# An antibody Fv against a charged cupin surface

The site on this cupin type-2 domain-containing protein poses a problem of mixed chemistry. Acids and arginines crowd together on its strands and loops, with nonpolar side chains among them. A binder has to cover this surface while compensating the charged groups for the water they lose.

Target sequence: MLTPATVGSTSGFMGVAIVQPGDRIGEHYHPYSEEFVYVVCGELEVDLDGEPHPLRPEQGLMIPINMRHRFRNVGNVEARIVFHLGPLAPRPALGHVDTEGTDTVAAAPADRAQVRS

Starting Fv: VH: EVQLVESGGGLVQPKGSLKLSCATSGFTSSKASFHWVRQAPGKDLEWVARISRLLINYATYYAASVKDRITISRDDSQSMLYLEMNSLRSEDTAMYYCVRRGPSEDGEISYFWGQGTTLTVSS VL: EIQMTQTTSSLSASLGDRVTISCRASQDIDDSLNWYQQQPDGAVKLLIYYASVLASGVPSRFSGSGSGTDYSLTITNLEQEDIATYFCQQVFLSPYTFGGGTKLEIK

This is the structural model for those sequences.
């Protein structure tokens, strides 16, 4: 994680998310930040306002502020994405709004940024 | 109000070509994606193609059965959606629907279907 | 590609009845399922998306349920206007395949 707390960033933060086969990053949106995503490995589908779009290694995507999105690992191997969110929310807790049902009850924003460093 | 009106169907000989059109009115089209779906007489509905919205650079996707013979395109300035079909076969005989998929306000998902236009490929 | 199966091709019921129409996917589709109503004149409208979310303007007597590979559409208090063909579509992975449809008739 590259954040204000770890490296003193002022405009955004960056991390890596790991998604196992059949798992997902549950539907949510960011009320303050655009999100740039780059696929390192694996086969993903991103749902943008509920519409699925394939994402494959070496592809990127920008997700606008307030757009509901969900990432699904539709392959049979681990998927990894690098993401960047900017500008920063006033506080980390305000930067993520969970919109999925019961199985996506959000951990803190760091959970969607959970990665191996 | 969303209205989708297909046109351009008709009778075509095998190996012929045809371009279907869909007039798309009543909304901001650059934020919508569009599909073509067909139904052969007495058969199931079959998804044919999608053209996505501006955010993802109007990416196109095709069913394997029609890949390399069919091209979906859009002209947002004219509010038109197109399906160009080449090398037509008898199995392409169907009612063709254009379908708008677009986000509604508050994240609600919407699908609006046109009335369809019939393509008949002579045997 | 993902196969969608509606094993019941036609169904007869009385006004006021409750019916359930089944749809099975050949693999887990993670609730990425739509239900449509096709009127006898060919007009099609969305009833349910995300397996269970009621589309705008659809009467509350329609509901969707299920998960994984097994999904159902339930219609309660059947009315004359419910004479139609109902089909499911998976929107999990392209190509977005449809079920074979279930024709509902009311006696």
């Amino acid at each position: 994680m590259l954040t204000p707390a770890t490296v003193g960033s002022t405009s955004g933060f960056m991390g890596v998310a790991i998604v196992q086969p059949g798992d997902r990053i549950g539907e949510h949106y960011h009320p303050y930040s655009e999100e740039f995503v780059y696929v390192v490995c694996g086969e993903l589908e991103v749902d943008l306002d509920g519409e699925p779009h394939p994402l494959r290694p070496e592809q990127g995507l920008m997700i606008p502020i307030n757009m509901r999105h969900r990432f699904r690992n539709v392959g049979n191997v681990e998927a990894r994405i690098v993401f960047h969110l900017g500008p920063l929310a006033p506080r980390p807790a305000l930067g993520h709004v969970d919109t999925e049902g019961t199985d996506t009850v959000a951990a803190a924003p760091a959970d969607r940024a959970q990665v191996r460093s | 109000e969303v209205q989708l009106v297909e046109s351009g169907g008709g009778l075509v000989q095998p190996k012929g070509s045809l371009k279907l059109s869909c007039a798309t009115s009543g909304f901001t089209s650059s934020k919508a994606s569009f599909h073509w779906v067909r139904q052969a007489p007495g058969k199931d509905l079959e998804w044919v193609a999608r053209i996505s919205r501006l955010l993802i650079n109007y990416a196109t996707y095709y069913a394997a059965s029609v890949k390399d013979r069919i091209t979906i395109s859009r002209d947002d300035s004219q509010s038109m959606l197109y399906l160009e079909m080449n090398s037509l076969r008898s199995e392409d005989t169907a009612m063709y629907y254009c379908v708008r998929r677009g986000p509604s306000e508050d994240g609600e998902i919407s699908y609006f279907w046109g009335q369809g236009t019939t393509l008949t490929v002579s045997s | 590609e993902i196969q969608m199966t509606q094993t019941t091709s036609s169904l007869s019921a009385s006004l006021g009845d409750r019916v359930t129409i089944s749809c099975r996917a050949s693999q887990d589709i993670d609730d990425s399922l739509n239900w449509y109503q096709q009127q006898p004149d060919g007009a099609v409208k969305l009833l349910i998306y995300y397996a269970s979310v009621l589309a705008s303007g659809v009467p509350s007597r329609f509901s969707g349920s299920g998960s994984g590979t097994d999904y159902s559409l339930t219609i309660t208090n059947l009315e004359q206007e419910d004479i139609a063909t109902y089909f499911c579509q998976q929107v999990f992975l392209s190509p977005y395949t449809f079920g074979g449809g279930t024709k509902l008739e009311i006696k």

All structures and binding effects here are computed, and none is measured. H: and L: mark the binder's heavy and light chains, and unprefixed residues belong to the target. Numbering runs sequentially along each chain rather than following an antibody scheme.

## The heavy chain around Asp49 and Glu51

Trial 1 pairs H:R53Y in CDR-H2 with L:F92I in CDR-L3, a predicted step backward from the starting design. H:Arg53 originally forms a salt bridge with Asp49, while L:Phe92 rests against Arg72 and hydrogen-bonds to it through its backbone. The substitutions remove a charge and a light-chain ring, but the variant cannot be placed reliably, so the cause stays open.

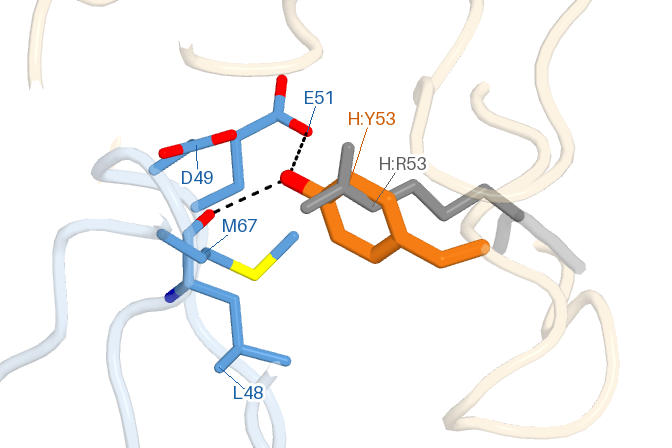
H:R53Y near Asp49 and Glu51, with the old side chain gray, the new one orange and target residues blue. Here and below, any dashes link polar atoms that lie close in one sampled model; the text counts only contacts that most of the models share.

Trial 2 combines H:R53P with H:R101L in CDR-H3, and predicted affinity is compromised. H:Arg101 had lain against Glu51 and hydrogen-bonded to the Asp49 backbone. Neither new side chain can donate a hydrogen bond, and proline may distort its loop, though no dependable pose emerges to test either idea.

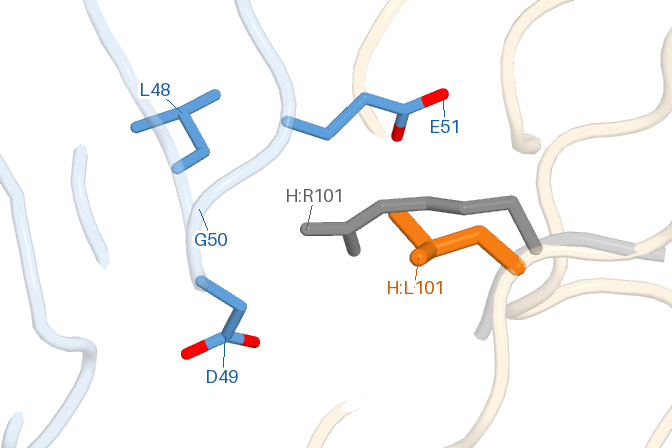
H:R101L overlaid on the earlier pose, beside Asp49, Gly50 and Glu51.

Trial 3, H:S52G in CDR-H2 with H:R101T, leaves predicted affinity essentially unchanged. Glycine grazes His53 as serine did, and threonine hydrogen-bonds to Glu51. The binder shifts, losing the Asp49 salt bridge while H:Arg50 engages His53 and H:Leu55 pairs backbone to backbone with Met62. These gains plausibly offset the loss.

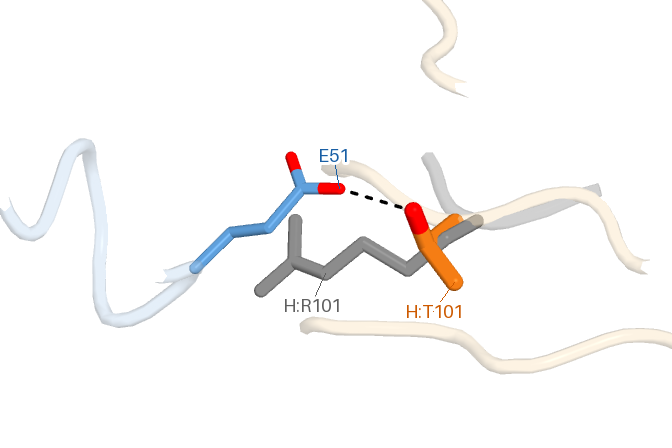
H:R101T beside Glu51, with the old binder overlaid on the new pose.

With trial 4's H:R50S in CDR-H2 and H:R101D, the binder's grip is expected to stay about the same. Serine gives up the arginine's salt bridge to Glu51 and hydrogen bond to the Pro52 backbone, and aspartate puts a like charge near Glu51. The binder again shifts off its Asp49 salt bridge, gaining the Met62 backbone bond and contacts with His53 and Leu61. This suggests that the neighboring, less charged surface can substitute for the ion pairs.

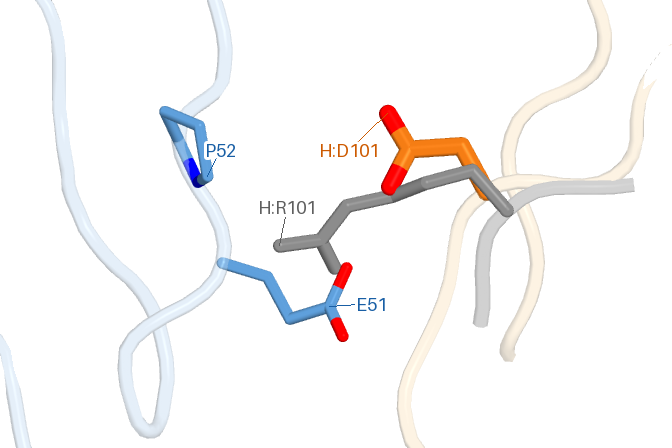
H:R101D near Glu51 and Pro52, with the old binder overlaid on the new pose.

For trial 5's variant, H:R53Q with H:L55I in CDR-H2, we'd expect binding on par with the starting design. Glutamine drops the Asp49 salt bridge and only brushes Met67. Isoleucine keeps leucine's contacts with Pro64 and Met67 but misses Met62. The salt bridge again looks dispensable.

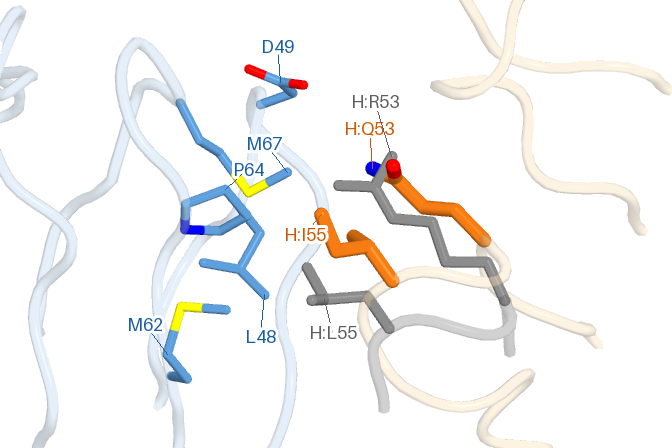
H:L55I and H:R53Q near Asp49, Met62, Pro64 and Met67.

In trial 6, H:S52R with H:R101H is a large step backward in predicted binding. The serine had only skimmed His53, while the arginine had met Asp49 and Glu51. A bulky arginine at H:52 may crowd the interface, but without a trustworthy pose this is conjecture. The starting design remains the best design so far.

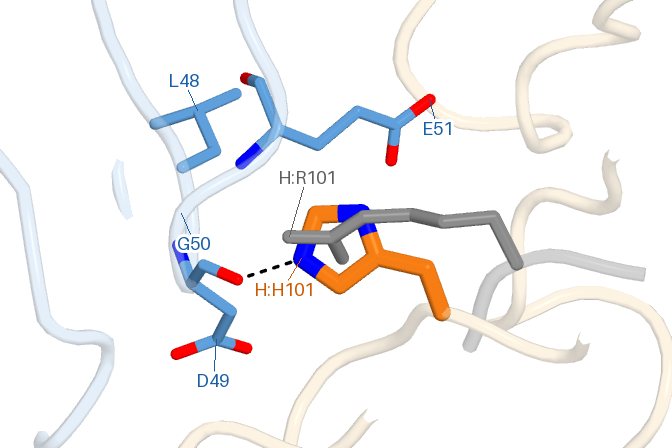
H:R101H beside Asp49, Gly50 and Glu51.

## The Asp47–Arg72 cluster and its surroundings

Trial 7 brings H:D106E in CDR-H3 and L:S32Y in CDR-L1, and predicted affinity improves. H:106 goes from faint contact with Arg68 to no persistent contact. L:Ser32 scarcely reached Arg70, whereas tyrosine hydrogen-bonds to Asp47, Arg70 and Arg72 and lies against Asp47 and Arg72. CDR-L3 gains contacts with Glu45 and Val74, although L:Asp30 loses its salt bridge to Arg70.

Tyrosine suits such a cluster because its hydroxyl both donates and accepts hydrogen bonds. It is the likelier contributor, though the trial does not isolate it. Both substitutions carry forward.

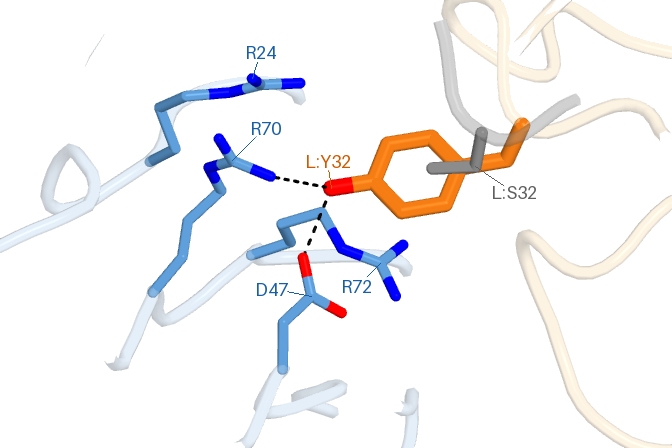
L:S32Y among Arg24, Asp47, Arg70 and Arg72.

Trial 8, H:S104K in CDR-H3 with L:Y32F, decreases predicted affinity relative to the new best design so far. Lysine leans on Asp49 but loses serine's hydrogen bond to its backbone. Phenylalanine touches Asp47 and Pro52 without tyrosine's hydrogen bonds, and the pose shifts. Each substitution removes a bonding hydroxyl, so either could be responsible.

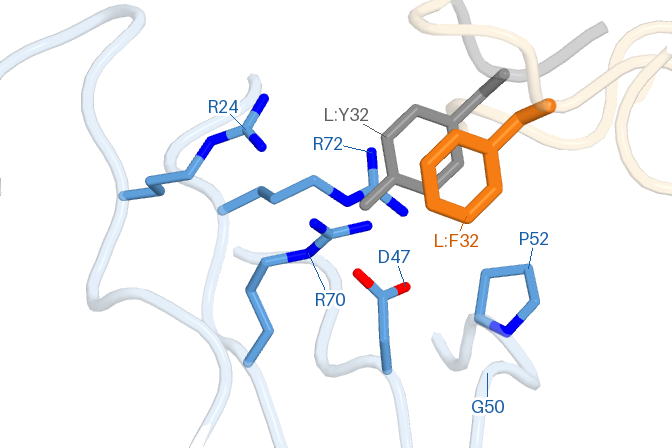
L:Y32F near Asp47, Pro52, Arg70 and Arg72.

Given trial 9's H:S33F in CDR-H1 and L:F92Y, the modelled hold on the target stays level. H:Phe33 trades serine's hydrogen bond with Glu51 for contact with His53, and the Met62 backbone bond appears. L:Tyr92 keeps the backbone bond to Arg72 and the Val74 contact, but no longer rests against Arg72. The exchanges seem to balance, and neither substitution is kept.

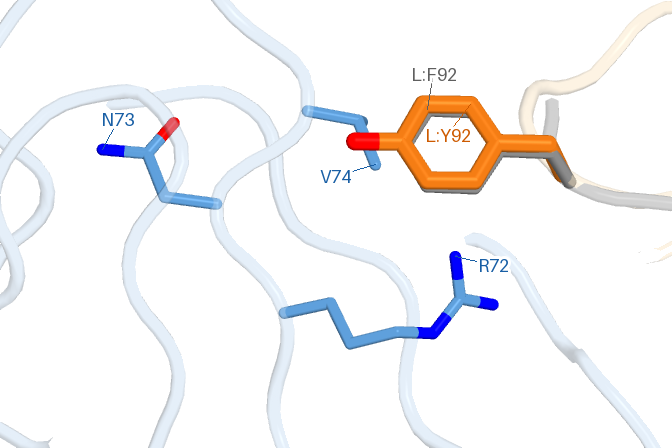
L:F92Y beside Arg72, Asn73 and Val74.

For trial 10's H:S104A with L:Y32E, we'd expect weaker binding than the best design so far. Alanine touches Asp49 but cannot keep serine's hydrogen bond. Glutamate forms a salt bridge with Arg70, yet sits close to the like-charged Asp47 and lacks tyrosine's ring. A cluster carrying both charges probably suits a neutral polar group better, although the H:104 change confounds the comparison.

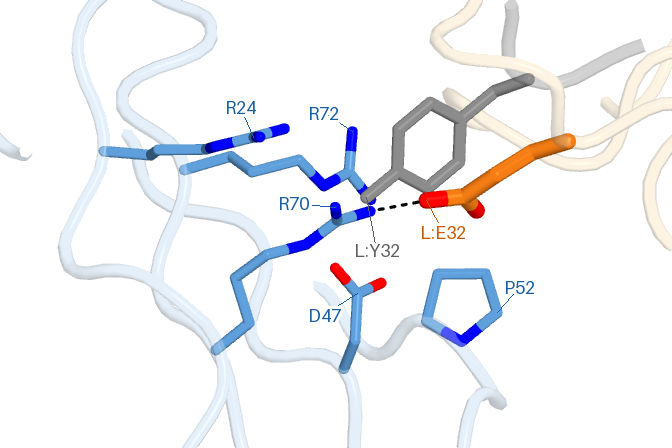
L:Y32E among Asp47, Arg70 and Arg72.

In predicted binding, trial 11's H:S33R with H:S104N falls far behind the best design so far. The serines had hydrogen-bonded to Glu51 and the Asp49 backbone, respectively. Arginine looks a natural partner for Glu51, but no credible pose results, and the contacts cannot explain the drop. Size alone is a poor explanation, since phenylalanine was tolerated at H:33.

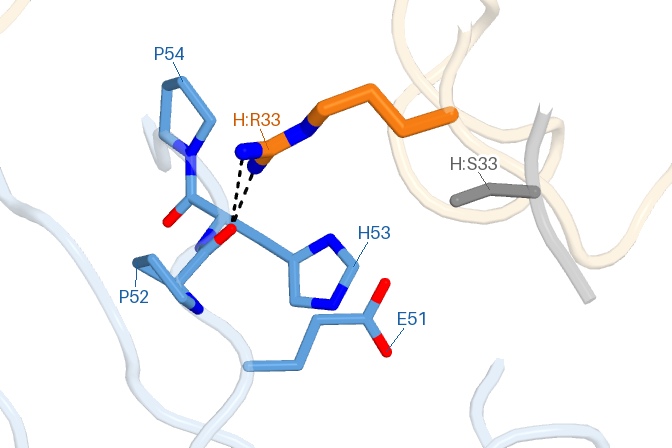
H:S33R near Glu51, Pro52 and His53.

## Around His53 and the Asp49 loop

Trial 12 pairs H:I56L in CDR-H2 with L:S94K in CDR-L3, and predicted affinity declines. Leucine keeps the His53 contact and adds Leu48. Lysine loses the backbone hydrogen bond that L:Ser94 made to Glu45 and only grazes Pro54. L:Tyr32 also lets go of Arg72, and L:Phe92 of Val74, so the cost may lie on the light-chain side.

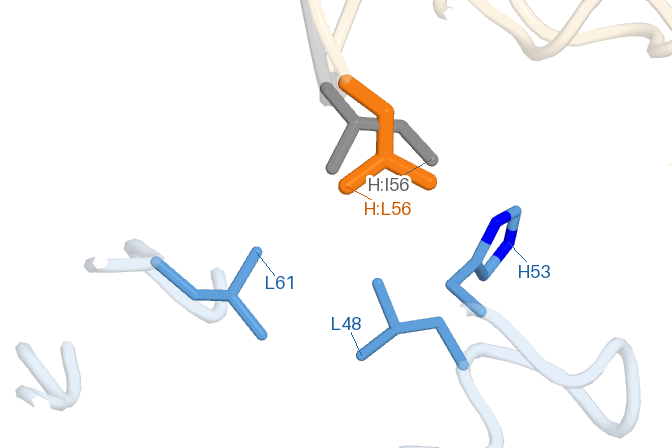
H:I56L beside Leu48, His53 and Leu61.

Trial 13's CDR-H3 substitutions, H:R101Y and H:P103M, increase predicted affinity. Tyrosine stays against Glu51 and hydrogen-bonds to the Asp49 backbone, whereas the arginine had by now been bonding to that of Gly50. Methionine settles against Asp49, where proline made no lasting contact, and H:Glu105 gains a backbone bond to Arg68. Fuller coverage of the Asp49 loop may explain the gain, which belongs to the pair. Both carry forward into the new best design so far.

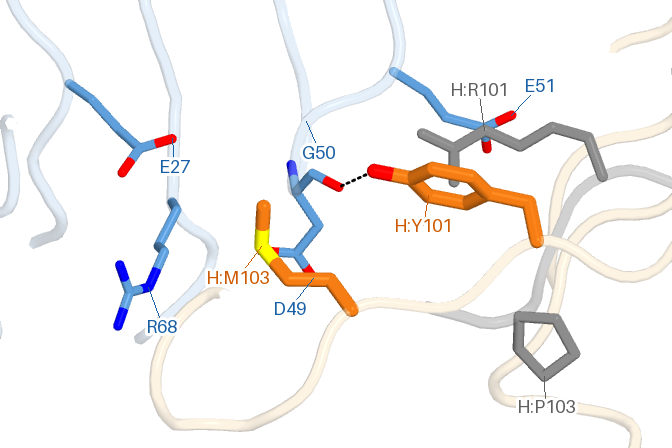
H:R101Y and H:P103M around Asp49, Gly50, Glu51 and Arg68.

With trial 14's H:I56W and H:E106K, the binder's grip is predicted to hold steady. Tryptophan keeps Leu48 and His53, exchanges Met67 for Leu61, and hydrogen-bonds to His53. Lysine bonds to Arg68 through its backbone, where glutamate had only brushed Arg68 and Asp103. Lost contacts, including that of framework H:Tyr61 with His53, may cancel these additions, and the pair is not kept.

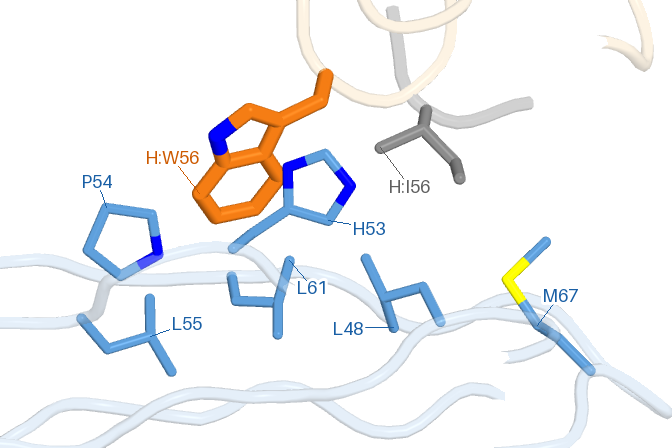
H:I56W among Leu48, His53, Leu61 and Met67.

## Light-chain aromatics and the heavy-chain arginines

For trial 15's L:Y50D in CDR-L2 with L:F92Y, we'd expect binding comparable to the best design so far. L:Tyr50 only skimmed Gly50 and Arg70, and aspartate makes no stable contact. L:Tyr92 reproduces phenylalanine's contacts with Arg72 and Val74, so its hydroxyl appears to add nothing. Neither substitution is retained.

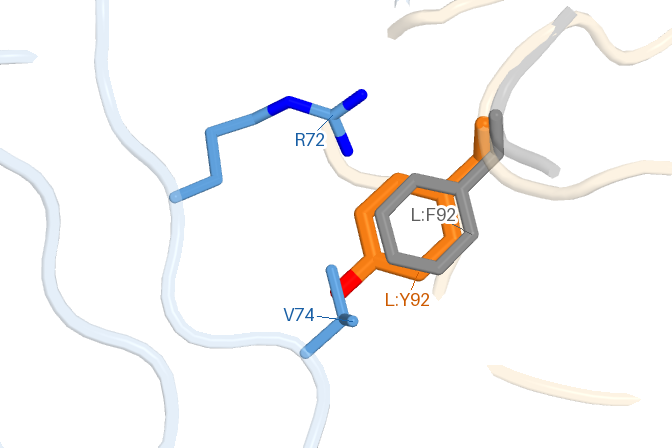
L:F92Y against Arg72 and Val74.

Trial 16, H:R53I with L:Y32F, is a predicted setback in binding. Isoleucine leaves Asp49, and the salt bridge, for His53. Phenylalanine preserves the ring's contacts with Asp47 and Arg72 but none of the hydrogen bonds. Because losing the Asp49 salt bridge was tolerated earlier, the missing hydroxyl is the stronger suspect.

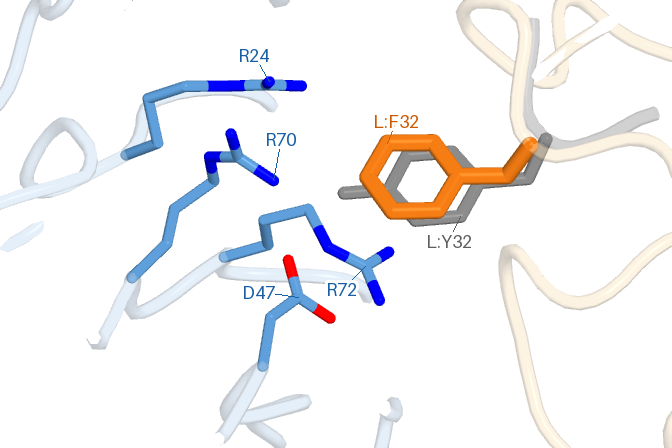
L:Y32F near Asp47, Arg70 and Arg72.

Trial 17 combines H:R50N with H:Y101A, and predicted affinity improves. Asparagine surrenders the Glu51 salt bridge and the Pro52 backbone bond, just grazing Pro54. Alanine still touches Glu51 but loses tyrosine's bond to Asp49. The binder shifts, with H:Arg53 leaving Asp49 for His53 and H:Leu55 meeting Met62 through both backbone and side chain.

Smaller side chains may let the heavy chain seat better. Trial 4 gained similar contacts without improving, though on a different background and with an acid near Glu51. Both substitutions are kept.

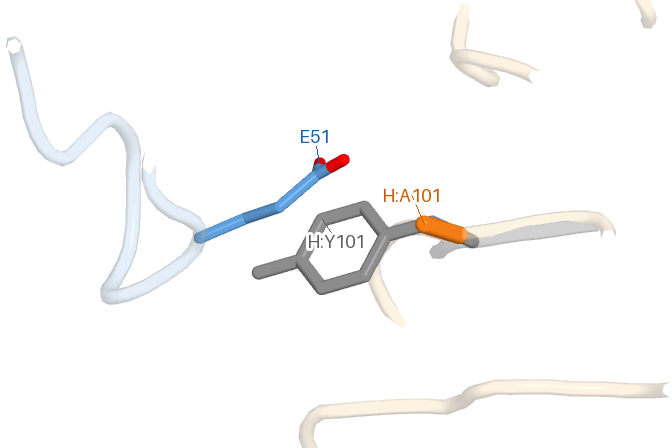
H:Y101A beside Glu51, with the old binder overlaid on the new pose.

## What this target wants

The trial 17 design is the best overall, with a confidently modelled interface and far better predicted binding than the start. It carries H:R50N, H:R101A, H:P103M, H:D106E and L:S32Y.

Final Fv: VH: EVQLVESGGGLVQPKGSLKLSCATSGFTSSKASFHWVRQAPGKDLEWVANISRLLINYATYYAASVKDRITISRDDSQSMLYLEMNSLRSEDTAMYYCVRAGMSEEGEISYFWGQGTTLTVSS VL: EIQMTQTTSSLSASLGDRVTISCRASQDIDDYLNWYQQQPDGAVKLLIYYASVLASGVPSRFSGSGSGTDYSLTITNLEQEDIATYFCQQVFLSPYTFGGGTKLEIK

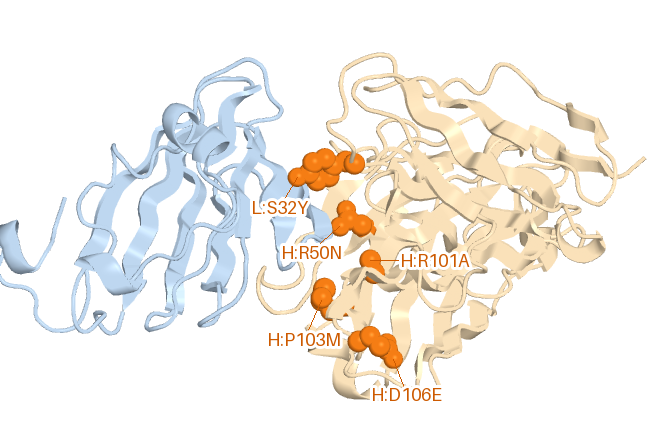
The final complex, with the target pale blue, the binder pale orange and side chains that differ from the start as orange spheres.

The predictions most consistently favor tyrosine at L:32, offering a ring and a hydroxyl to Asp47, Arg70 and Arg72. Nearby, L:Asp30 pairs with Arg24, and L:92 accepts phenylalanine or tyrosine against Val74. L:Leu93, L:Ser94 and L:Tyr96 surround Glu45.

On the heavy chain, they favor nonpolar coverage: H:Leu55 on Met62, Pro64 and Met67, H:Ile56 on Leu48, His53 and Leu61, and H:Tyr61 on Pro54. The acidic loop is covered by H:Met103 at Asp49 and H:Ile109 at Gly50 and Glu51, with H:Ser33 hydrogen-bonding to Glu51. Smaller neutral residues at H:50 and H:101 do well together, and salt bridges to Asp49 and Glu51 appear unnecessary.

The predictions argue against phenylalanine or glutamate at L:32, replacing H:Ser104, lysine at L:94, and especially the variants with arginine at H:33 or H:52. Each was tried only alongside another substitution, so these cautions rest on pairs.